# Side-chain replacements in a nanobody against a YqcG toxin domain protein

The target is a bacterial toxin YqcG C-terminal domain-containing protein.

Target sequence: MECPTNGVAPTTKPKPYSNPRNRPKYAEGQVEKVWENAKQADGKVYDPNTGAELTWDPTKPRTRQWDMGHKPGKKYADLHKDYMDGKITKEEFLREYRDPNKYWPEDWLENQSHKWE

Starting nanobody, numbered sequentially rather than by an antibody scheme: DVQLVESGGGLVQPGGSLRLSCAASGRTSSIGLMGWFRQAPGKEREFIGAINLAKGLTYYALSEKGRFTISRDNSKNTLYLQMNSLRPEDTAVYYCAANLRGSGSYREFNYWGQGTLVTVSS

Backbone model:
Amino acid sequence: MECPTNGVAPTTKPKPYSNPRNRPKYAEGQVEKVWENAKQADGKVYDPNTGAELTWDPTKPRTRQWDMGHKPGKKYADLHKDYMDGKITKEEFLREYRDPNKYWPEDWLENQSHKWE
Amino acid sequence: DVQLVESGGGLVQPGGSLRLSCAASGRTSSIGLMGWFRQAPGKEREFIGAINLAKGLTYYALSEKGRFTISRDNSKNTLYLQMNSLRPEDTAVYYCAANLRGSGSYREFNYWGQGTLVTVSS
Repeated sequence: MECPTNGVAPTTKPKPYSNPRNRPKYAEGQVEKVWENAKQADGKVYDPNTGAELTWDPTKPRTRQWDMGHKPGKKYADLHKDYMDGKITKEEFLREYRDPNKYWPEDWLENQSHKWE
Repeated sequence: DVQLVESGGGLVQPGGSLRLSCAASGRTSSIGLMGWFRQAPGKEREFIGAINLAKGLTYYALSEKGRFTISRDNSKNTLYLQMNSLRPEDTAVYYCAANLRGSGSYREFNYWGQGTLVTVSS
């Protein structure tokens, strides 16, 4: 809708991030914090399921190096639905999405089959 | 084909400690990741932590860091959850869960126990 019958243009815009494919940016420093939090006593980072060592060259795109995997809990799709349904505010949605404690590094190759985070 | 049975739940006073066990049987050599979850009445199930069985690496939800410790026996068929400094808010059914090595579903554990009740109350 719609043509307003009284000549008033619609003023409602889609909610920010309404397209689930347009995810917010991570916070400055968030990716680095997730990596740092995952370091084991030997200073290395491993995929939680396979135990494969992960490596990171931060001067190159993170894509194909490692993935920001969501720890068990509310996935992006569920968080986004709560936001679109009005159960949480934009500020709450962004706070959760940008919380480094919700993520762990995952092997990019092992994550190919079911990535929705 | 993988069966998980939790034990060790019970009534404990605030400030107390309790160790839960999870006995795994069946095709245990196929397990890659084991974890602990809990669910309080009326709340969603909450991730506590997990252990990678190949390298013994442990992962925790940050809120539980320092009070709860995940470990396993030498056979790797039994997983433990040591809970210290227990609070009434820790009252829940505690579940053991497992995911097979090489599954594409890192966040969705495929095998679950029936749970063991922990009640923290004076």

Every structure and effect described here comes from a computed model of the interface, not from measurement.

## Round 1: K55R

K55, in the binder's CDR2, rests against target Y46 and G51. Under K55R, predicted binding to the target is essentially unaffected. Arginine keeps both contacts and adds a hydrogen bond to the G51 backbone, with no evident benefit. The two long, positive side chains seem interchangeable here, and the starting design remains the template for further replacements.

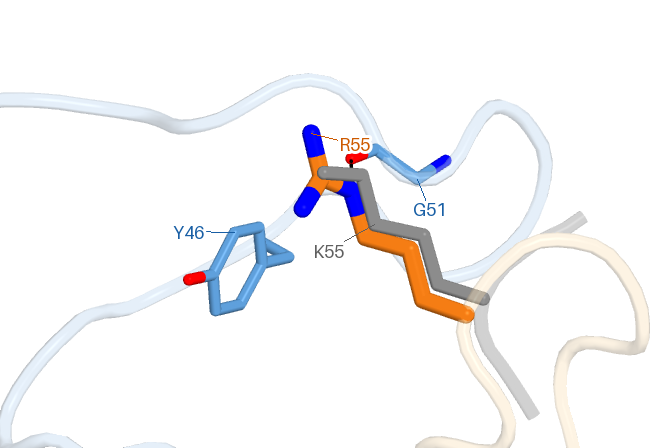
K55R beside target Y46 and G51, with the old side chain in gray, the new one in orange and target residues in blue. In every panel, a dashed line is a polar contact in that particular model; the text follows the consensus of the predictions, so the two can differ.

## Round 2: Y59I

Y59 in CDR2 hydrogen-bonds to the backbone of target Y46 and lies against target P48 and W104. In this binder, Y59I reduces predicted binding, so the template keeps tyrosine. Isoleucine touches all three residues plus target Q40, but the hydrogen bond disappears and the binder shifts position. A short aliphatic group probably cannot replace both the ring and its hydroxyl.

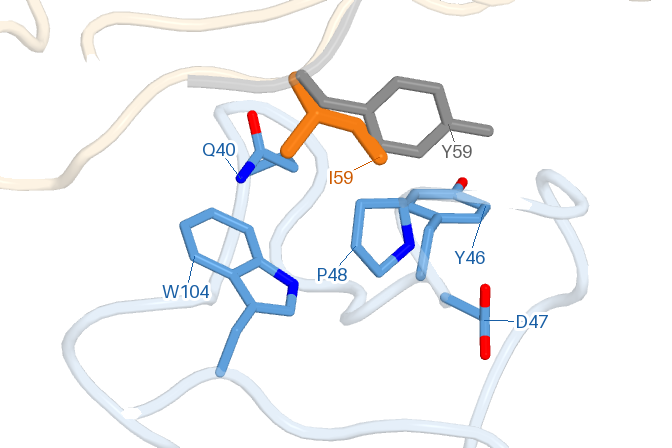
Y59I near target Q40, Y46, P48 and W104, with the old binder laid onto the new pose.

## Round 3: G32L

G32 in CDR1 only grazes target N49. The binder is altered by G32L, and its modelled grip on the target is thereby tightened. Leucine settles against N49, likely filling space that glycine leaves empty. Elsewhere, binder N99 gains a hydrogen bond to N49, binder K55 bonds to the target G51 backbone, and binder R107 meets target E106. G32L joins the template.

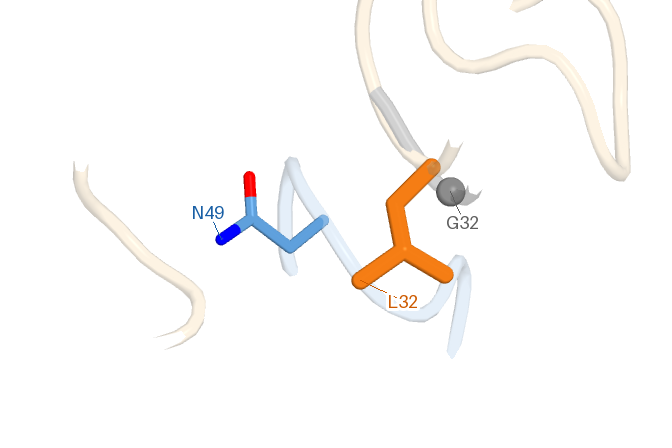
G32L next to target N49.

## Round 4: N52Q and L57Y

In CDR2, N52 hydrogen-bonds to the backbone of target P48 and N49, while L57 contacts target Q40 and Y46. The N52Q/L57Y variant is a keeper: it is predicted to bind better and becomes the template.

Q52 retains the bond to N49 and lies along target P48, N49 and G51. Y57 keeps leucine's contacts and also reaches G51, which binder K55 lets go. Binder Y106 picks up target N111. The larger side chains may cover this target loop more fully, though neither replacement can be credited alone.

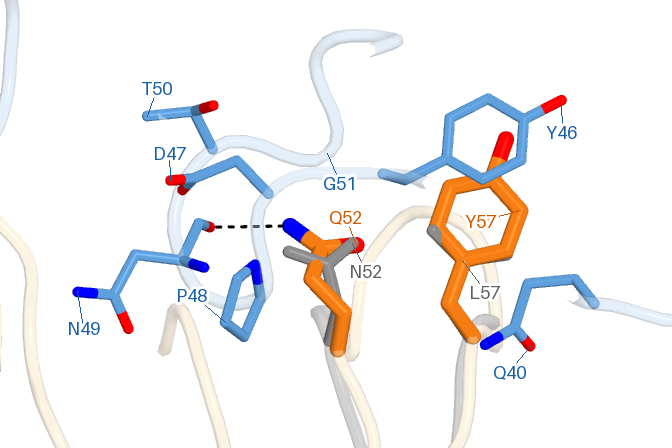
N52Q and L57Y with target Q40 and the stretch from Y46 to G51.

## Round 5: Y57P and R107N

Binder Y57 covers target Q40, Y46 and G51. R107 in CDR3 forms a salt bridge with target E106 and a hydrogen bond with target N111. With Y57P and R107N, the binder is expected to bind far less avidly, and the pair is dropped.

The model cannot place this variant reliably, so its contacts are unknown. Proline could distort CDR2, and asparagine gives up a charge pair; either might be responsible.

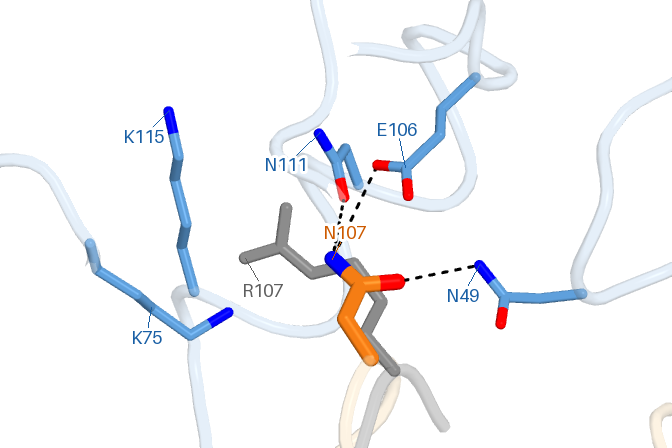
R107N amid target N49, K75, E106, N111 and K115.

## Round 6: T58I

T58 in CDR2 hydrogen-bonds to target Q40 through its own backbone. Under T58I, computed binding is much worse, so threonine stays. The backbone bond survives, and the only loss is the contact between binder Y106 and target N111, which hardly explains so large an effect. Threonine's hydroxyl may help hold CDR2 in shape.

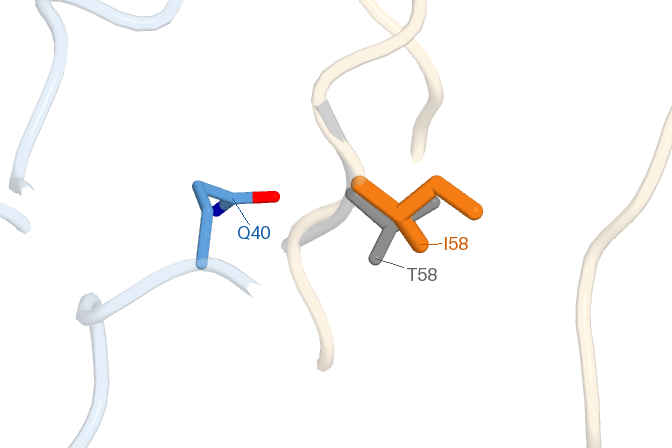
T58I beside target Q40.

## Round 7: Y57G and T58Q

Both binder residues meet target Q40, and Y57 also touches target Y46 and G51. In this binder, Y57G with T58Q sharply reduces predicted binding, and neither is kept. Both new residues merely brush Q40, while binder Q52 loses target G51 and binder Y106 loses target N111. Removing the ring is a plausible cause, but round 6 shows that replacing T58 alone can be very costly.

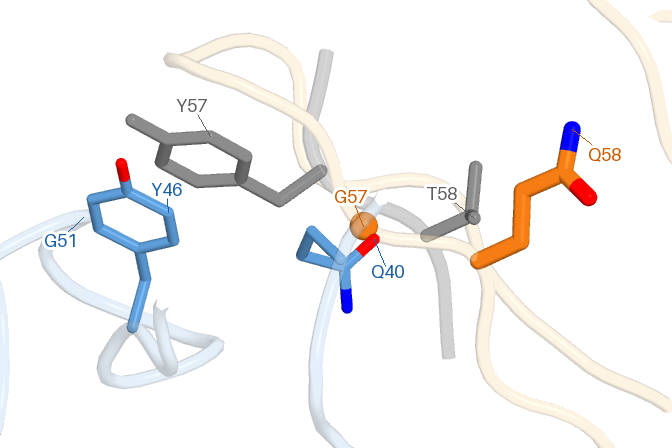
Y57G and T58Q with target Q40, Y46 and G51.

## Round 8: Q52G and T58K

Binder Q52 touches target P48, N49 and G51 and bonds to the N49 backbone, while binder T58 holds target Q40. The binder is altered by Q52G and T58K. Its predicted grip is thereby greatly loosened, and the template stands.

G52 scarcely reaches P48, K58 scarcely reaches Q40, and binder Y57 slips off G51. CDR2 appears to lose two anchors at once, and their shares of the damage cannot be separated.

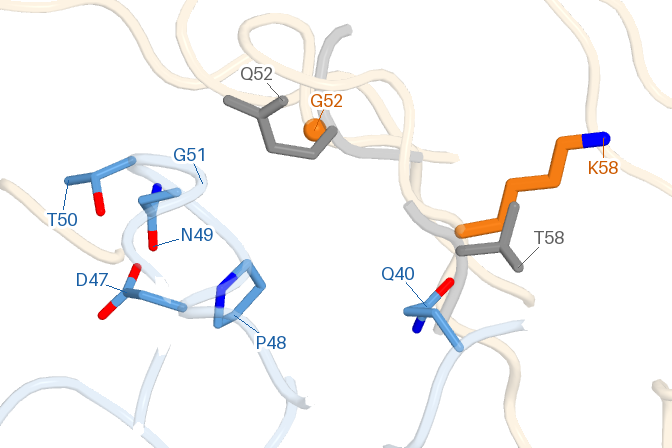
Q52G and T58K near target Q40, P48, N49 and G51.

## Round 9: L33Y and Y106G

L33 in CDR1 sits on target P48, and Y106 in CDR3 touches and hydrogen-bonds to target N111. The L33Y/Y106G variant is one to drop, with far weaker predicted binding. No dependable bound arrangement emerges. Tyrosine might crowd the space at P48, while glycine removes a ring and could make CDR3 floppier.

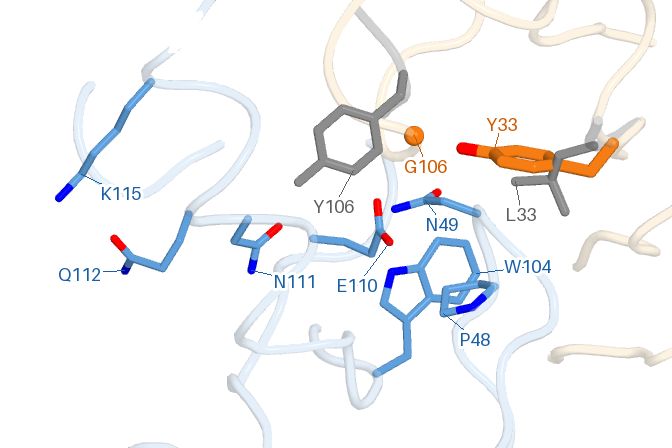
L33Y and Y106G with target P48, N49, W104, E110 and N111.

## Round 10: L53W

L53 in CDR2 has no consistent contact with the target. With L53W, the prediction is that the binder binds more avidly, and this variant becomes the template. Tryptophan makes no lasting contact either, and binder Q52 even loses its contact with target P48. The contacts do not explain the gain; an indirect effect on loop shape is one possibility.

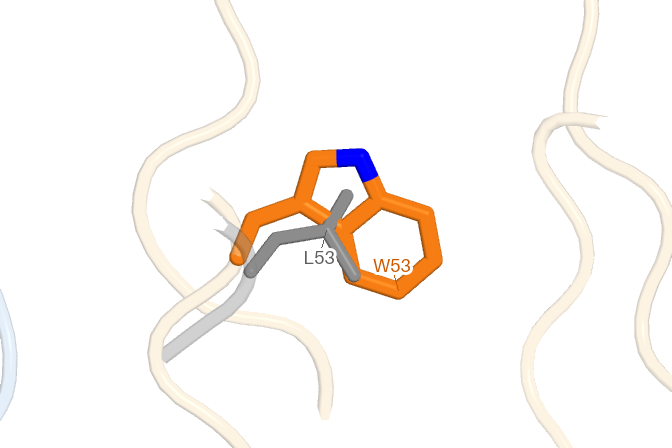
L53W, with no target residue close enough to be drawn.

## Round 11: Y106W

Binder Y106 now leans on target E110, N111 and H114, all helical residues, and hydrogen-bonds to N111 and the E110 backbone. Under Y106W, modelled binding is about the same, so the template keeps tyrosine.

Tryptophan retains the N111 bond and the H114 contact but gives up E110, while binder Q52 gains contact with target P48 and N49. Either large aromatic with a hydrogen-bond donor seems to suit this site.

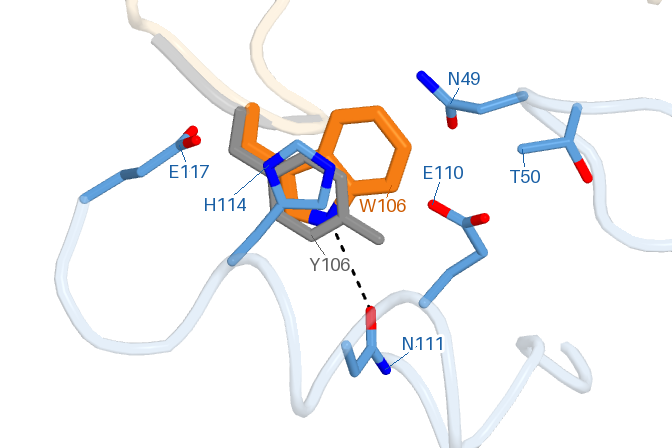
Y106W near target N49, E110, N111 and H114.

## Round 12: L32N and N99G

Binder L32 rests on target N49, and N99 in CDR3 hydrogen-bonds to the same residue. In this binder, L32N with N99G reduces computed binding, and the pair is set aside.

N32 hydrogen-bonds to both the backbone and side chain of N49, whereas G99 has no steady partner. Binder Y106 trades packing against target N111 for N49. The new bonds apparently do not repay what is lost, perhaps because polar groups must shed water to form them. Either replacement could carry the cost.

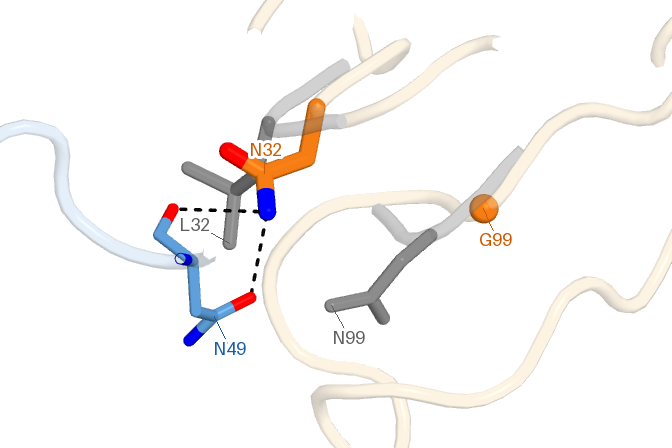
L32N and N99G around target N49.

## Round 13: F109H

F109 in CDR3 lies against target P72. The binder is altered by F109H, and its modelled grip is loosened severely, so phenylalanine stays.

Histidine finds no stable contact, and the binder moves so that its L33, F37 and A97 meet target W116. The hydrogen bonds from binder N99 to target N49 and from binder Y106 to target N111 disappear. A nonpolar ring on P72 probably helps set the binder's orientation in a way that the more polar histidine cannot.

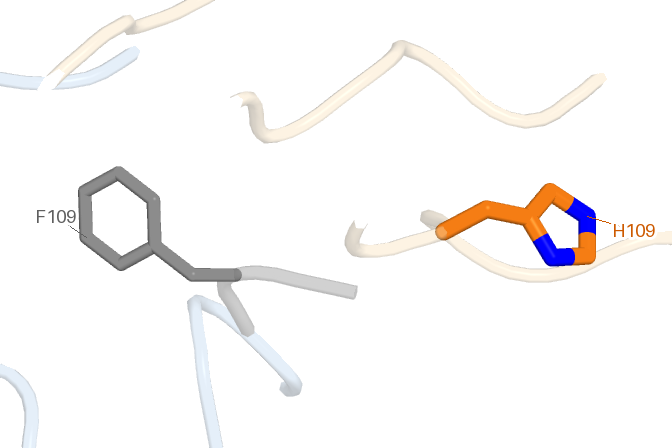
F109H, with the old binder laid onto the new pose and no target residue near enough to draw.

## Round 14: L33F

Binder L33, which contacts target P48, is now replaced on its own. The L33F variant is a drop, as it is predicted to bind much worse. The model settles on no trustworthy complex. As with tyrosine in round 9, an aromatic ring may be too bulky for a space that fits leucine.

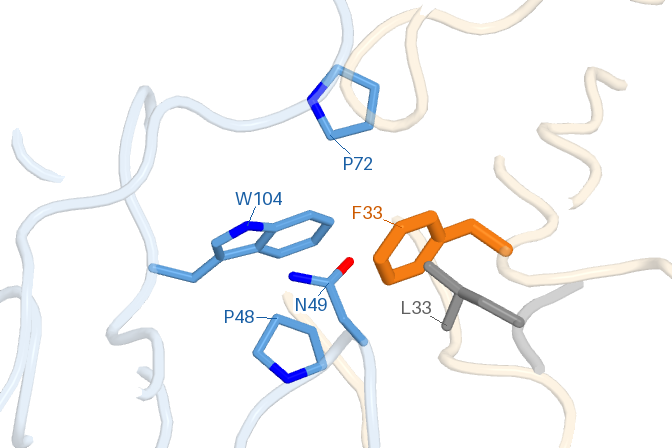
L33F among target P48, N49, P72 and W104.

## Round 15: Y59Q

Binder Y59 still bonds to the target Y46 backbone and touches target P48 and W104. With Y59Q, the binder is expected to bind far less avidly, and the template is unchanged.

Glutamine touches target A38 and W104 but loses Y46 and P48. Binder L33 also comes off P48, and binder R107 off target N49. Taken with Y59I, this suggests that the site needs both tyrosine's nonpolar surface and its well-placed hydroxyl.

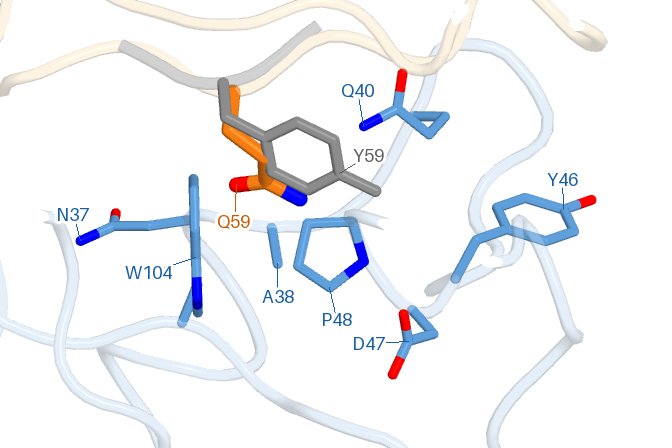
Y59Q near target A38, Y46, P48 and W104.

## Round 16: R107F

In the current template, binder R107 forms salt bridges with target D47 and E106, touches target N49 and hydrogen-bonds to target N111. Under R107F, predicted binding is far worse, so arginine is retained. The variant's placement is too uncertain to read contacts from. Phenylalanine likely leaves two acidic groups without a positive partner, and the asparagine of round 5 lacks that charge too.

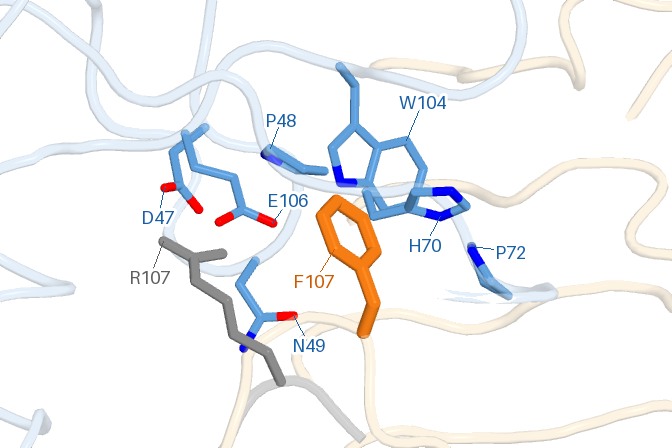
R107F near target D47, N49 and E106, with the variant laid onto the earlier design's pose.

## Round 17: L33Q and Y57R

Binder L33 touches target P48, and binder Y57 spans target Q40, Y46 and G51. In this binder, L33Q with Y57R greatly reduces predicted binding, and neither is adopted. Again there is no reliable complex to inspect. Both replacements put flexible, polar side chains at packing positions, which is a plausible cause, though their effects cannot be told apart.

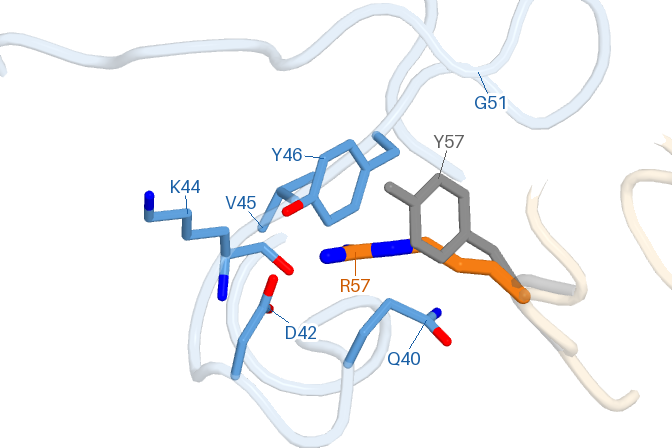
Y57R near target Q40, Y46 and G51, with the variant laid onto the earlier design's pose.

## The design with G32L, N52Q, L53W and L57Y

The best-ranked variant is the template from round 10. It carries these four replacements, has a confidently modelled interface and is predicted to bind far better than the start.

Final sequence: DVQLVESGGGLVQPGGSLRLSCAASGRTSSILLMGWFRQAPGKEREFIGAIQWAKGYTYYALSEKGRFTISRDNSKNTLYLQMNSLRPEDTAVYYCAANLRGSGSYREFNYWGQGTLVTVSS

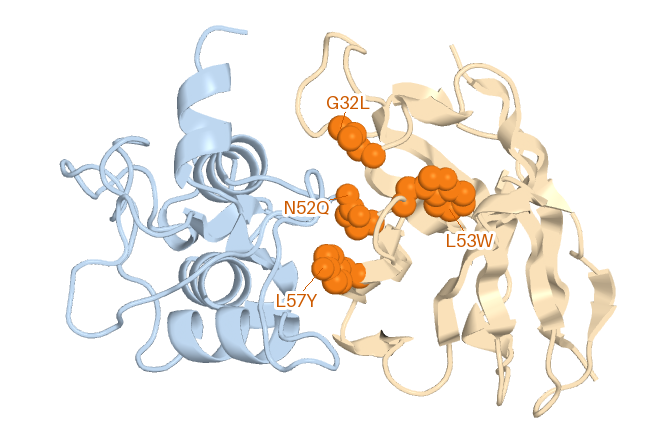
The whole final complex, with the target in pale blue, the binder in pale orange and side chains that differ from the start as orange spheres.

## What this target wants from a binder

The predictions favor close coverage of target Q40 and the target loop from Y46 to G51. On the binder, that means leucines at 32 and 33 against target N49 and P48, and a tyrosine at 59 that both packs and bonds to the loop backbone. Binder Q52 and Y57 are favored as a pair, with threonine kept at 58 and N99 supplying a hydrogen bond to target N49. Tryptophan at binder position 53 helps without an evident contact.

In CDR3, the models prefer arginine at 107 for target D47 and E106, phenylalanine at 109 for target P72, and tyrosine or tryptophan at 106 for target N111 and H114. The binder's framework residues F37 and F47 also meet P72, although no round tests them.

The predictions argue against aromatics at binder position 33, losing the ring at 59, removing the charge at 107 and placing histidine at 109. Every variant that replaces T58 or introduces glycine or proline at a contact position also ranks lower, though most of these carry two replacements. An extra hydrogen bond alone is no assurance of better predicted binding.